# Interface replacements in a nanobody designed against a VapC family toxin

The target is a type II toxin-antitoxin system VapC family toxin from Sphingomonadales.

Target sequence: MASPESPLLLDTHVLVWAATGDPRLERIDIALLRDPARDLCVNAVVAFELADLQSRGRIALSEPIEFLQQHMDLRLIDFPTACWQIAATLPPIHGDPIDRMLIAHALHAGMTLVTADPIIRRYPVACA

Starting nanobody, numbered sequentially along the chain: EVQLVESGGGLVQTGDSLRLSCAASGSPSSFIVMAWFRQAPGKQRELVARVIGWVITKYADFAKVRFTISRDTAKQTVYLQMSSLRPEDTAVYYCAVETSRKTYWGQGTQVTVSS

All structures and effects described here are predicted by a model, and none has been checked by experiment.

## 1. V33Q

The starting nanobody serves as the initial template. Its V33, in CDR1, lies against target F67 and H71. Replacing it with glutamine is predicted to be strongly deleterious, and the template is kept. The mutant cannot be placed reliably on the target. A plausible reason is that a longer, polar side chain suits these helical ring residues less well than a compact hydrophobic one.

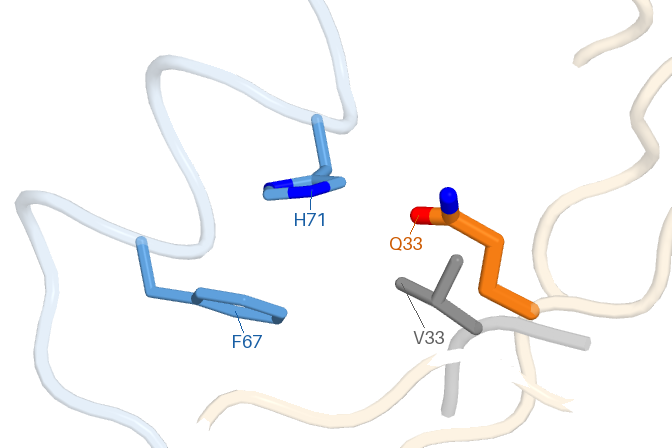
V33Q with target F67 and H71, with the old side chain in gray, the new one in orange and target residues in blue. The close-ups each come from a single predicted structure, whose polar contacts are dashed; the text counts only contacts that most of the models share.

## 2. T99E

Binder T99, in CDR3, only grazes target E63 and F67. With glutamate here, the modelled interaction gets much weaker, so the template stays. E99 brings a negative charge close to E63, and repulsion is a likely cause. Binder K58 also loses its hydrogen bond to the target H71 backbone, and binder I32 leaves target L68.

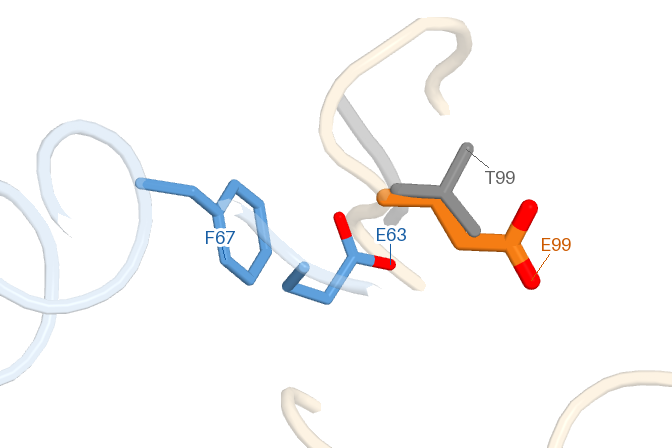
T99E with target E63 and F67.

## 3. I52D

In CDR2, binder I52 rests against target H71 and M72. The aspartate replacement is computed to be highly unfavorable and is dropped. No dependable binding mode emerges. Aspartate removes hydrophobic surface and would have to shed water to sit beside the methionine, which probably makes it a poor fit.

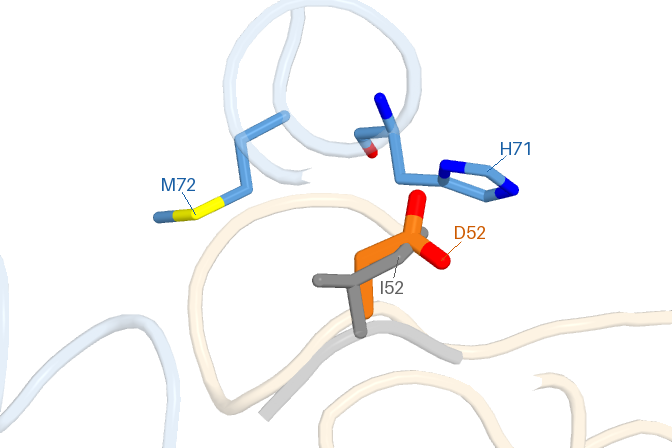
I52D with target H71 and M72.

## 4. I32V

Binder I32, in CDR1, contacts target A19, L61, E63 and L68. Shortening it to valine is predicted to be beneficial, and this mutant becomes the template. V32 retains A19 and E63 and meets F67 in place of the leucines. The smaller side chain, still branched and hydrophobic, may let the loop settle more comfortably against the target.

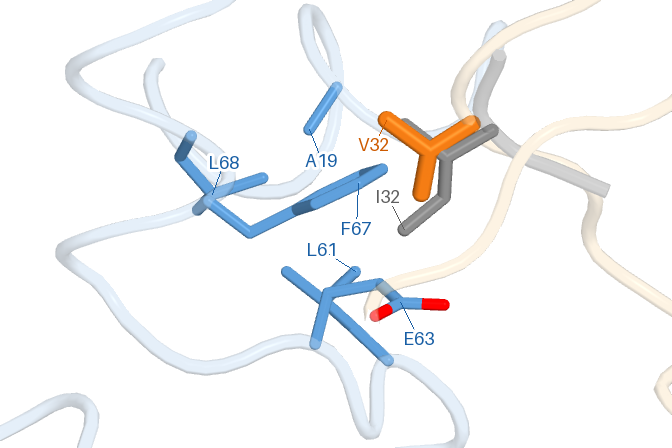
I32V with target A19, L61, E63, F67 and L68.

## 5. G53T, W54H and S100Y

In CDR2, binder G53 lightly brushes target A18 through G21, while W54 hydrogen-bonds to the G21 backbone and contacts G21, E26 and I30. In CDR3, binder S100 bonds to target E63 through both backbone and side chain, and touches P64 and F67.

The modelled interface deteriorates, and the template is unchanged. T53 bonds to the target A18 backbone, and H54 keeps G21 and bonds to R34 through its backbone but gives up E26 and I30. Y100 lies along target S62, E63, P64 and F67 without the hydrogen bonds to E63. Those lost bonds may matter, but no single replacement can be blamed from this mutant.

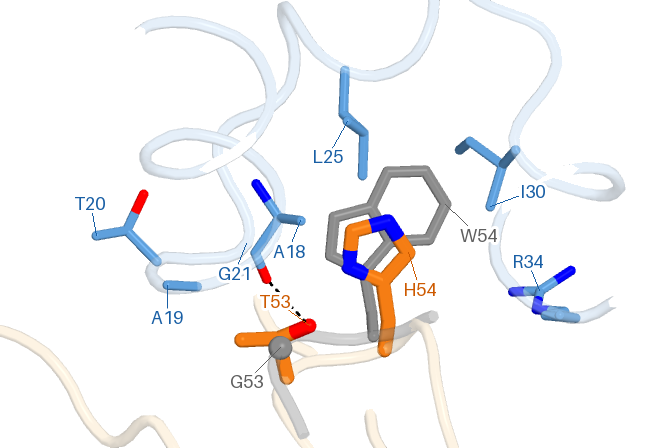
W54H and G53T with target A18 through G21, L25, I30 and R34.

## 6. V55P and S100A

Binder V55, in CDR2, contacts target L25, I30 and R34, and its backbone hydrogen-bonds to R34. Binder S100 bonds to target E63 and rests on P64 and F67. Together, the replacements are predicted to strengthen binding, and both enter the template.

A100 preserves the backbone bond to E63 and the contacts with P64 and F67, losing only the hydroxyl's bond. P55 hardly reaches R34, but neighboring binder W54 now contacts target A18 and forms a backbone-to-backbone bond with it. Proline may favor a useful loop shape, although this mutant does not separate the two replacements.

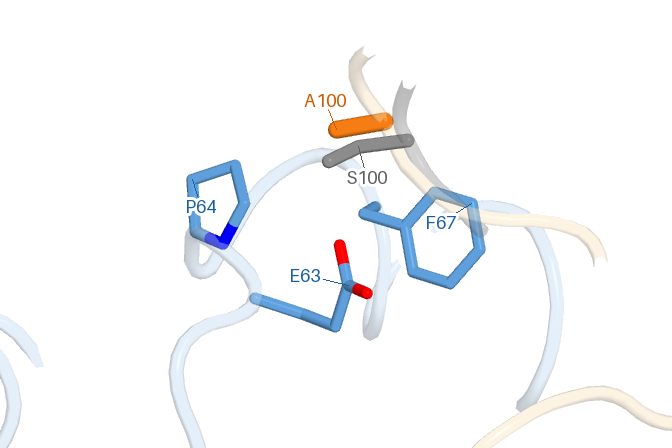
S100A with target E63, P64 and F67.

## 7. P28I, I56V and T99R

Binder P28, in CDR1, grazes target S62, and binder I56, in CDR2, lies against target M72. Binder T99 has only marginal contact with target E63 and F67. The combination is predicted to weaken binding sharply and is discarded.

R99 forms a salt bridge with E63 and a hydrogen bond to S62. However, I28 has no lasting contact, V56 loses M72, and binder W54 leaves target A18 and L33. The attractive charge pair is not enough to make this mutant favorable, possibly because nonpolar contact is lost in CDR2.

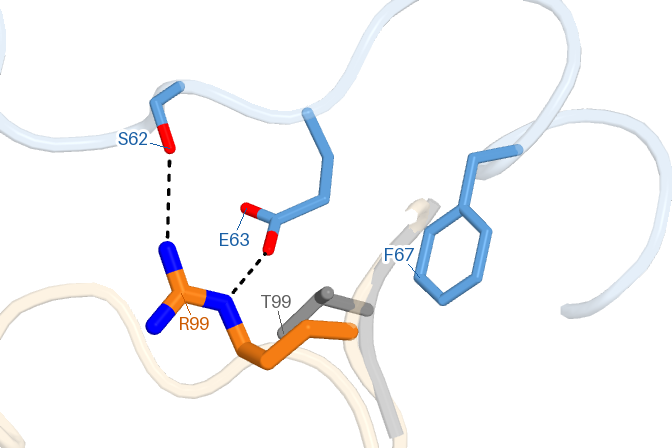
T99R with target S62, E63 and F67.

## 8. A100S

Binder A100 bonds to target E63 through its backbone and touches P64 and F67. Restoring serine is predicted to be neutral, and the template keeps alanine. S100 regains the side-chain bond to E63, which appears to add little, perhaps because water serves that glutamate equally well. This also points to V55P as the source of the gain in mutant 6.

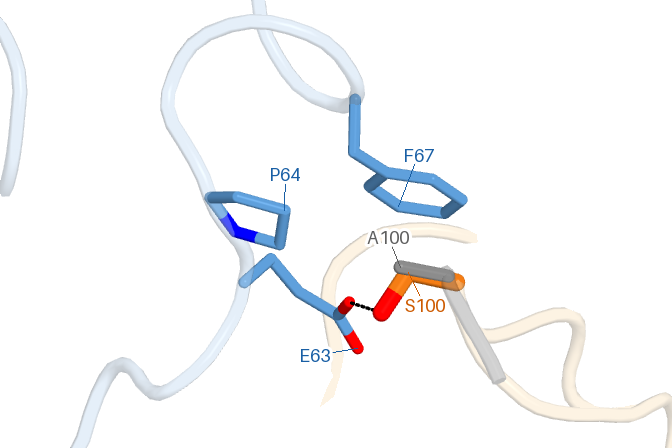
A100S with target E63, P64 and F67.

## 9. G53T

Binder G53 skims target A18 through G21, where a helix ends. With threonine as the only replacement, the modelled interaction gets far weaker, and the template stands. T53 bonds to the A18 backbone and contacts A19, T20 and G21. Meanwhile, binder W54 loses its backbone bond with A18, and binder framework residue T73 loses its bond to G21. A side chain here probably disturbs the close approach that glycine allows.

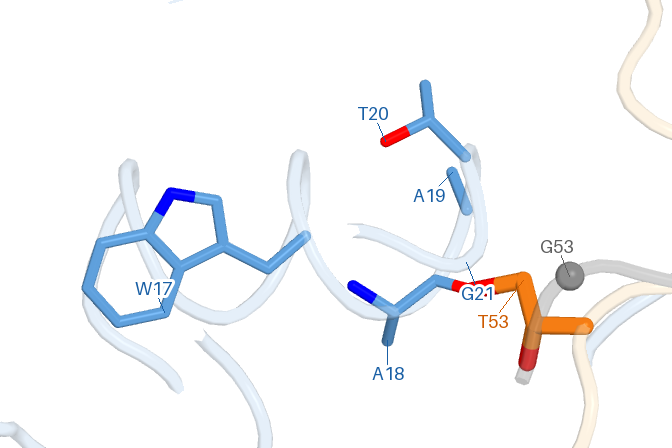
G53T with target W17, A18, A19, T20 and G21.

## 10. P28N, W54S and P55V

Binder P28 and P55 make only glancing contact with target S62 and R34, respectively. Binder W54 lies against target A18, L25, I30 and L33 and shares a backbone bond with A18. The modelled interface improves, and all three replacements carry into the template.

N28 and S54 touch the target only faintly, while V55 contacts L25 and recovers its backbone bond to R34. In CDR1, binder S29 now bonds to target S62, and binder S30 meets T20 and forms a backbone-to-backbone bond with A60. Better seating of CDR1 may offset the loss of the tryptophan, but the credit cannot be divided among the replacements.

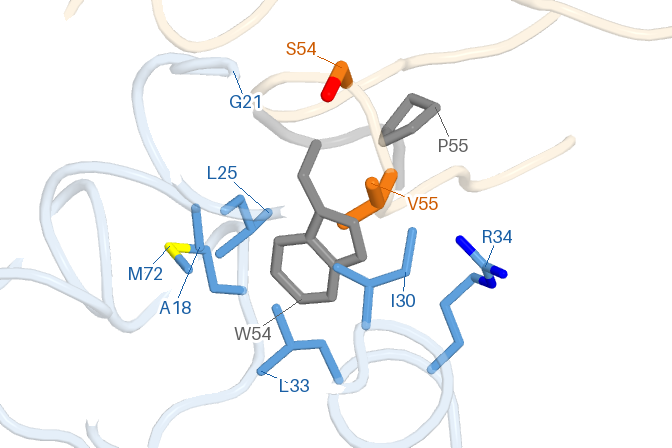
W54S and P55V with target A18, G21, L25, I30, L33, R34 and M72.

## 11. V32Y, G53L and K58H

Binder V32 contacts target A19, E63, F67 and L68, and binder G53 shares a backbone bond with A19. Binder K58, in CDR2, bonds to the target H71 backbone and forms a salt bridge with D73. This mutant is computed to be very unfavorable and is not retained.

Y32 bonds to the S62 backbone but loses F67, and L53 contacts A18, A19 and L68 without the backbone bond. H58 only brushes H71, leaving no salt bridge. Binder S29 and S30 also lose their newly gained contacts. Crowding and the lost charge pair could each contribute.

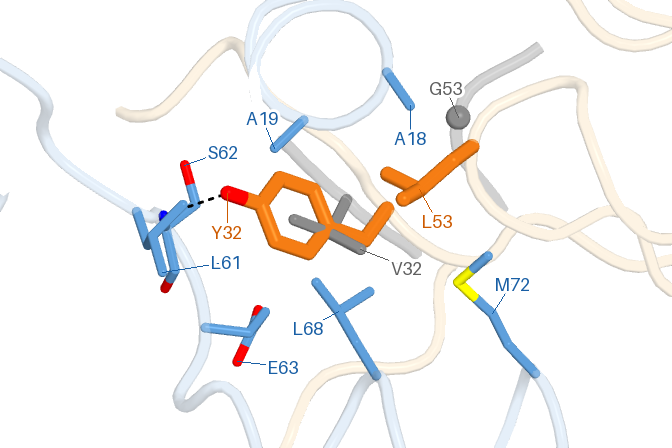
V32Y and G53L with target A18, A19, L61, S62, E63, L68 and M72.

## 12. I52Y and S54G

Binder I52 sits against target H71 and M72, whereas binder S54 makes slight contact with A18 and G21. The pair of replacements is predicted to be severely deleterious, leaving the template as it is. The model finds no convincing placement for the mutant. Tyrosine may be too bulky, or glycine may make CDR2 too flexible.

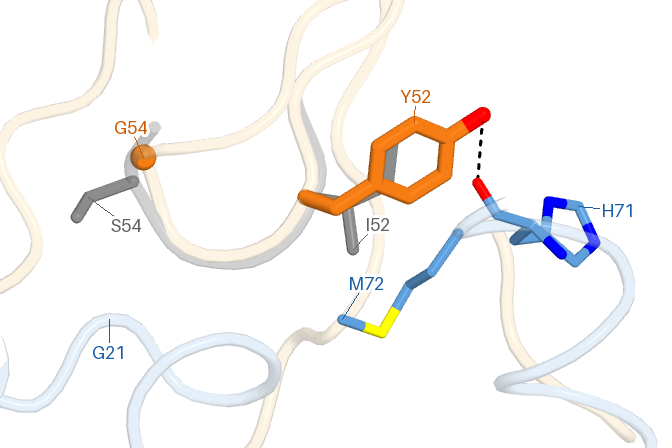
I52Y and S54G with target G21, H71 and M72.

## 13. S29V, I52S and A100K

Binder S29 hydrogen-bonds to target S62 and to the backbone of A60 and S62. Binder I52 contacts target H71 and M72, and binder A100 meets E63, P64 and F67. The modelled interface deteriorates greatly, and the replacements are rejected.

V29 lacks a hydroxyl and merely grazes A60. S52 bonds to the H71 backbone but loses M72. K100 keeps the backbone bond to E63 and the P64 contact, yet loses F67 and forms no salt bridge. Each position gives something up, so the cost may be shared.

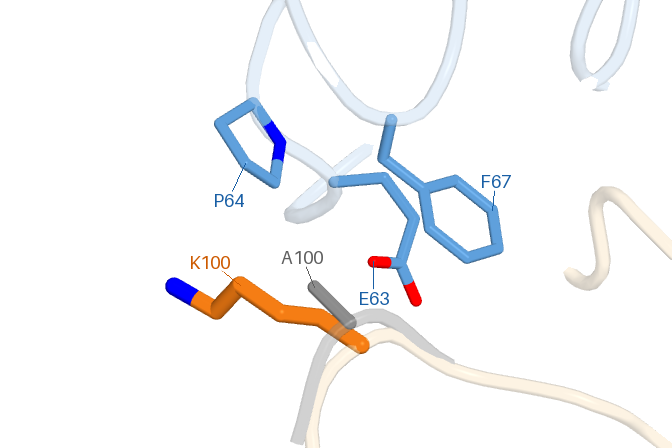
A100K with target E63, P64 and F67.

## 14. N28Y, R50S and A100R

Binder N28 scarcely reaches target A60, and binder R50, in CDR2, leans on target H71. Binder A100 adjoins target E63, P64 and F67. A large weakening of binding is predicted, so the template persists.

Neither Y28 nor S50 makes a consistent contact. R100, like K100, retains P64 and the backbone bond to E63 but loses F67, suggesting that long basic side chains fit poorly there. Binder S29 and S30 also lose contacts with target S62, T20 and A60. The individual effects remain unresolved.

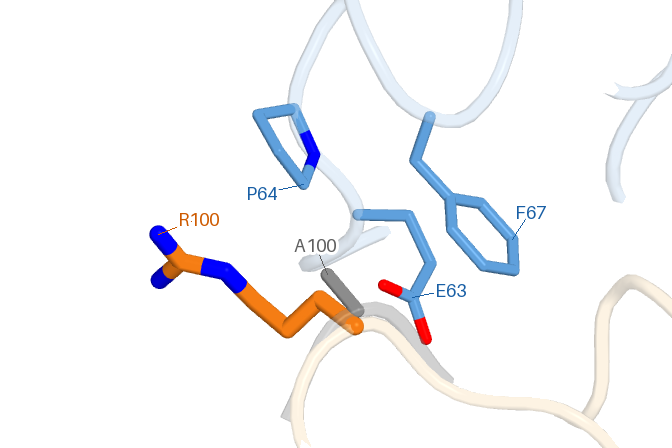
A100R with target E63, P64 and F67.

## 15. V32H, R50L and V55M

Binder V32 contacts target A19, E63, F67 and L68, and binder R50 contacts H71. Binder V55 touches target L25 and bonds to R34 through its backbone. The modelled interaction gets substantially weaker, and the template is retained.

M55 keeps its predecessor's contacts and adds target G21 and I30. H32, however, touches only L61 and E63, and L50 hardly meets H71. Binder S29 and S30 again lose their bonds to S62 and A60. The gains around position 55 apparently fail to compensate for losses around CDR1.

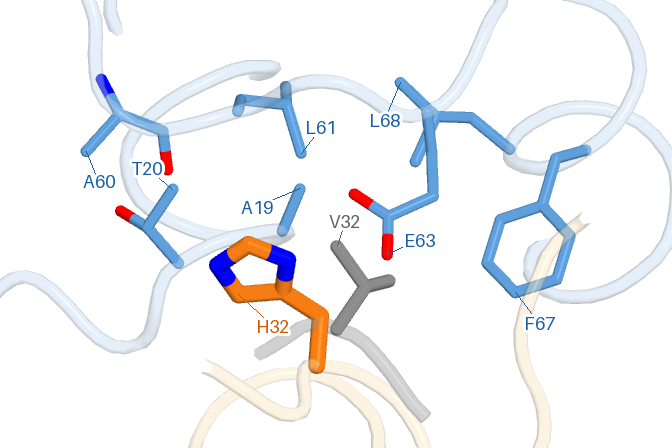
V32H with target A19, T20, A60, L61, E63, F67 and L68.

## 16. I52Y

Binder I52, which contacts target H71 and M72, is now replaced by tyrosine alone. The result is computed to be highly unfavorable, and isoleucine stays. Again no reliable complex is obtained, so I52Y is sufficient to explain mutant 12. Together with the aspartate and serine mutants, this suggests that the site needs a hydrophobic side chain of moderate size.

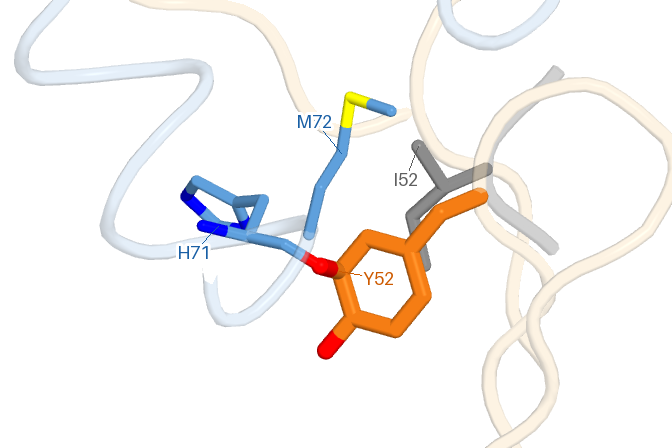
I52Y with target H71 and M72.

## 17. R50L

Binder R50 rests against target H71. Leucine on its own is predicted to be deleterious and is not adopted. L50 has no persistent target contact, binder V32 leaves target L68, and binder S29 and S30 lose their bonds to S62 and A60. Arginine's length may be needed to reach H71, though the contacts do not explain the changes in CDR1.

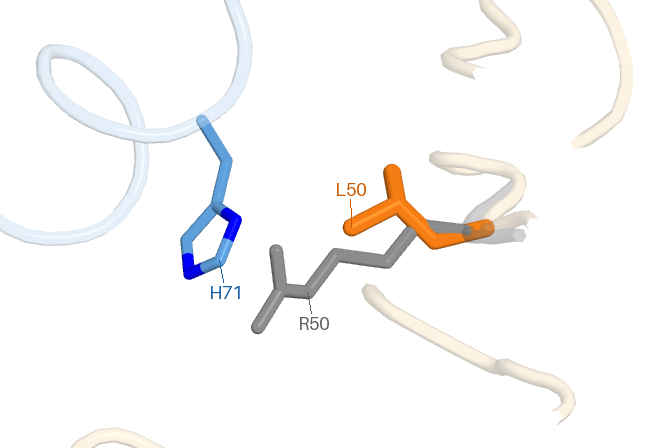
R50L with target H71.

## 18. T99S

Binder T99 sits at the fringe of the interface, near target E63 and F67. With serine, the modelled interaction is essentially unchanged, and the template keeps threonine. S99 makes the same faint contacts, so the methyl group seems dispensable while the residue remains small and uncharged.

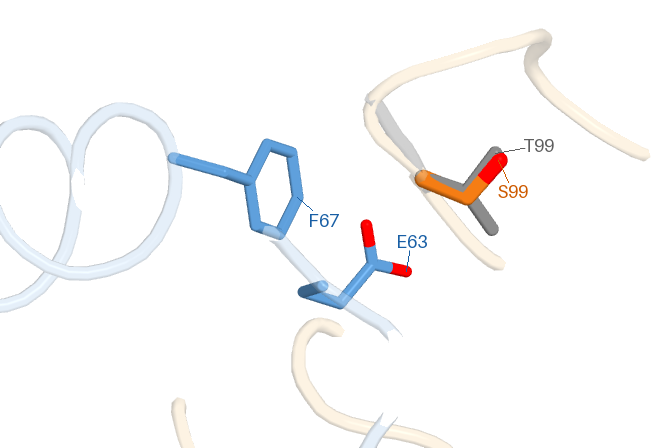
T99S with target E63 and F67.

## The best design and the target's preferences

Mutant 10 is the best design overall. It differs from the start by P28N, I32V, W54S and S100A, with position 55 back at valine. Its interface is modelled with confidence, and its predicted binding is much stronger than that of the starting nanobody.

Final sequence: EVQLVESGGGLVQTGDSLRLSCAASGSNSSFVVMAWFRQAPGKQRELVARVIGSVITKYADFAKVRFTISRDTAKQTVYLQMSSLRPEDTAVYYCAVETARKTYWGQGTQVTVSS

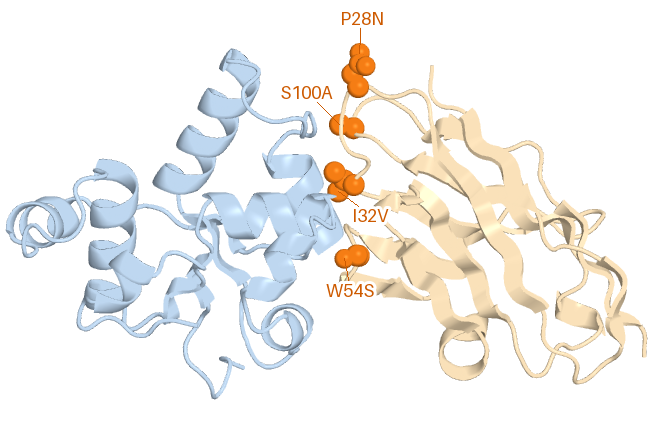
The whole final complex, with the target in pale blue, the binder in pale orange and side chains that differ from the start as orange spheres.

The predictions favor compact hydrophobic side chains against the target helix bearing F67, L68, H71 and M72. Binder V32, V33 and I52 supply these, supported by I56 against M72. Long basic residues suit the H71 and D73 edge, where binder R50 reaches the histidine and K58 forms the salt bridge, although K58 is never varied alone.

Around this core, the predictions favor small residues that permit close hydrogen bonding. Binder S29 and S30 engage target A60 and S62, G53 pairs with the A19 backbone, and framework T73 bonds to G21. The backbone of binder V55 bonds to target R34, and alanine or serine at binder position 100 presents its backbone to E63. Position 54 does not require a large aromatic residue in this setting.

The predictions argue against glutamine at binder position 33, charge or aromatic bulk at 52, a side chain at 53, shortening R50, and a negative charge at 99 beside target E63. Large residues at 100 and rings at 32 appear only in unfavorable combinations, so the case against them is less direct. Across the series, a new contact or salt bridge does not by itself make a mutant favorable, particularly when existing hydrophobic contacts or backbone bonds are lost.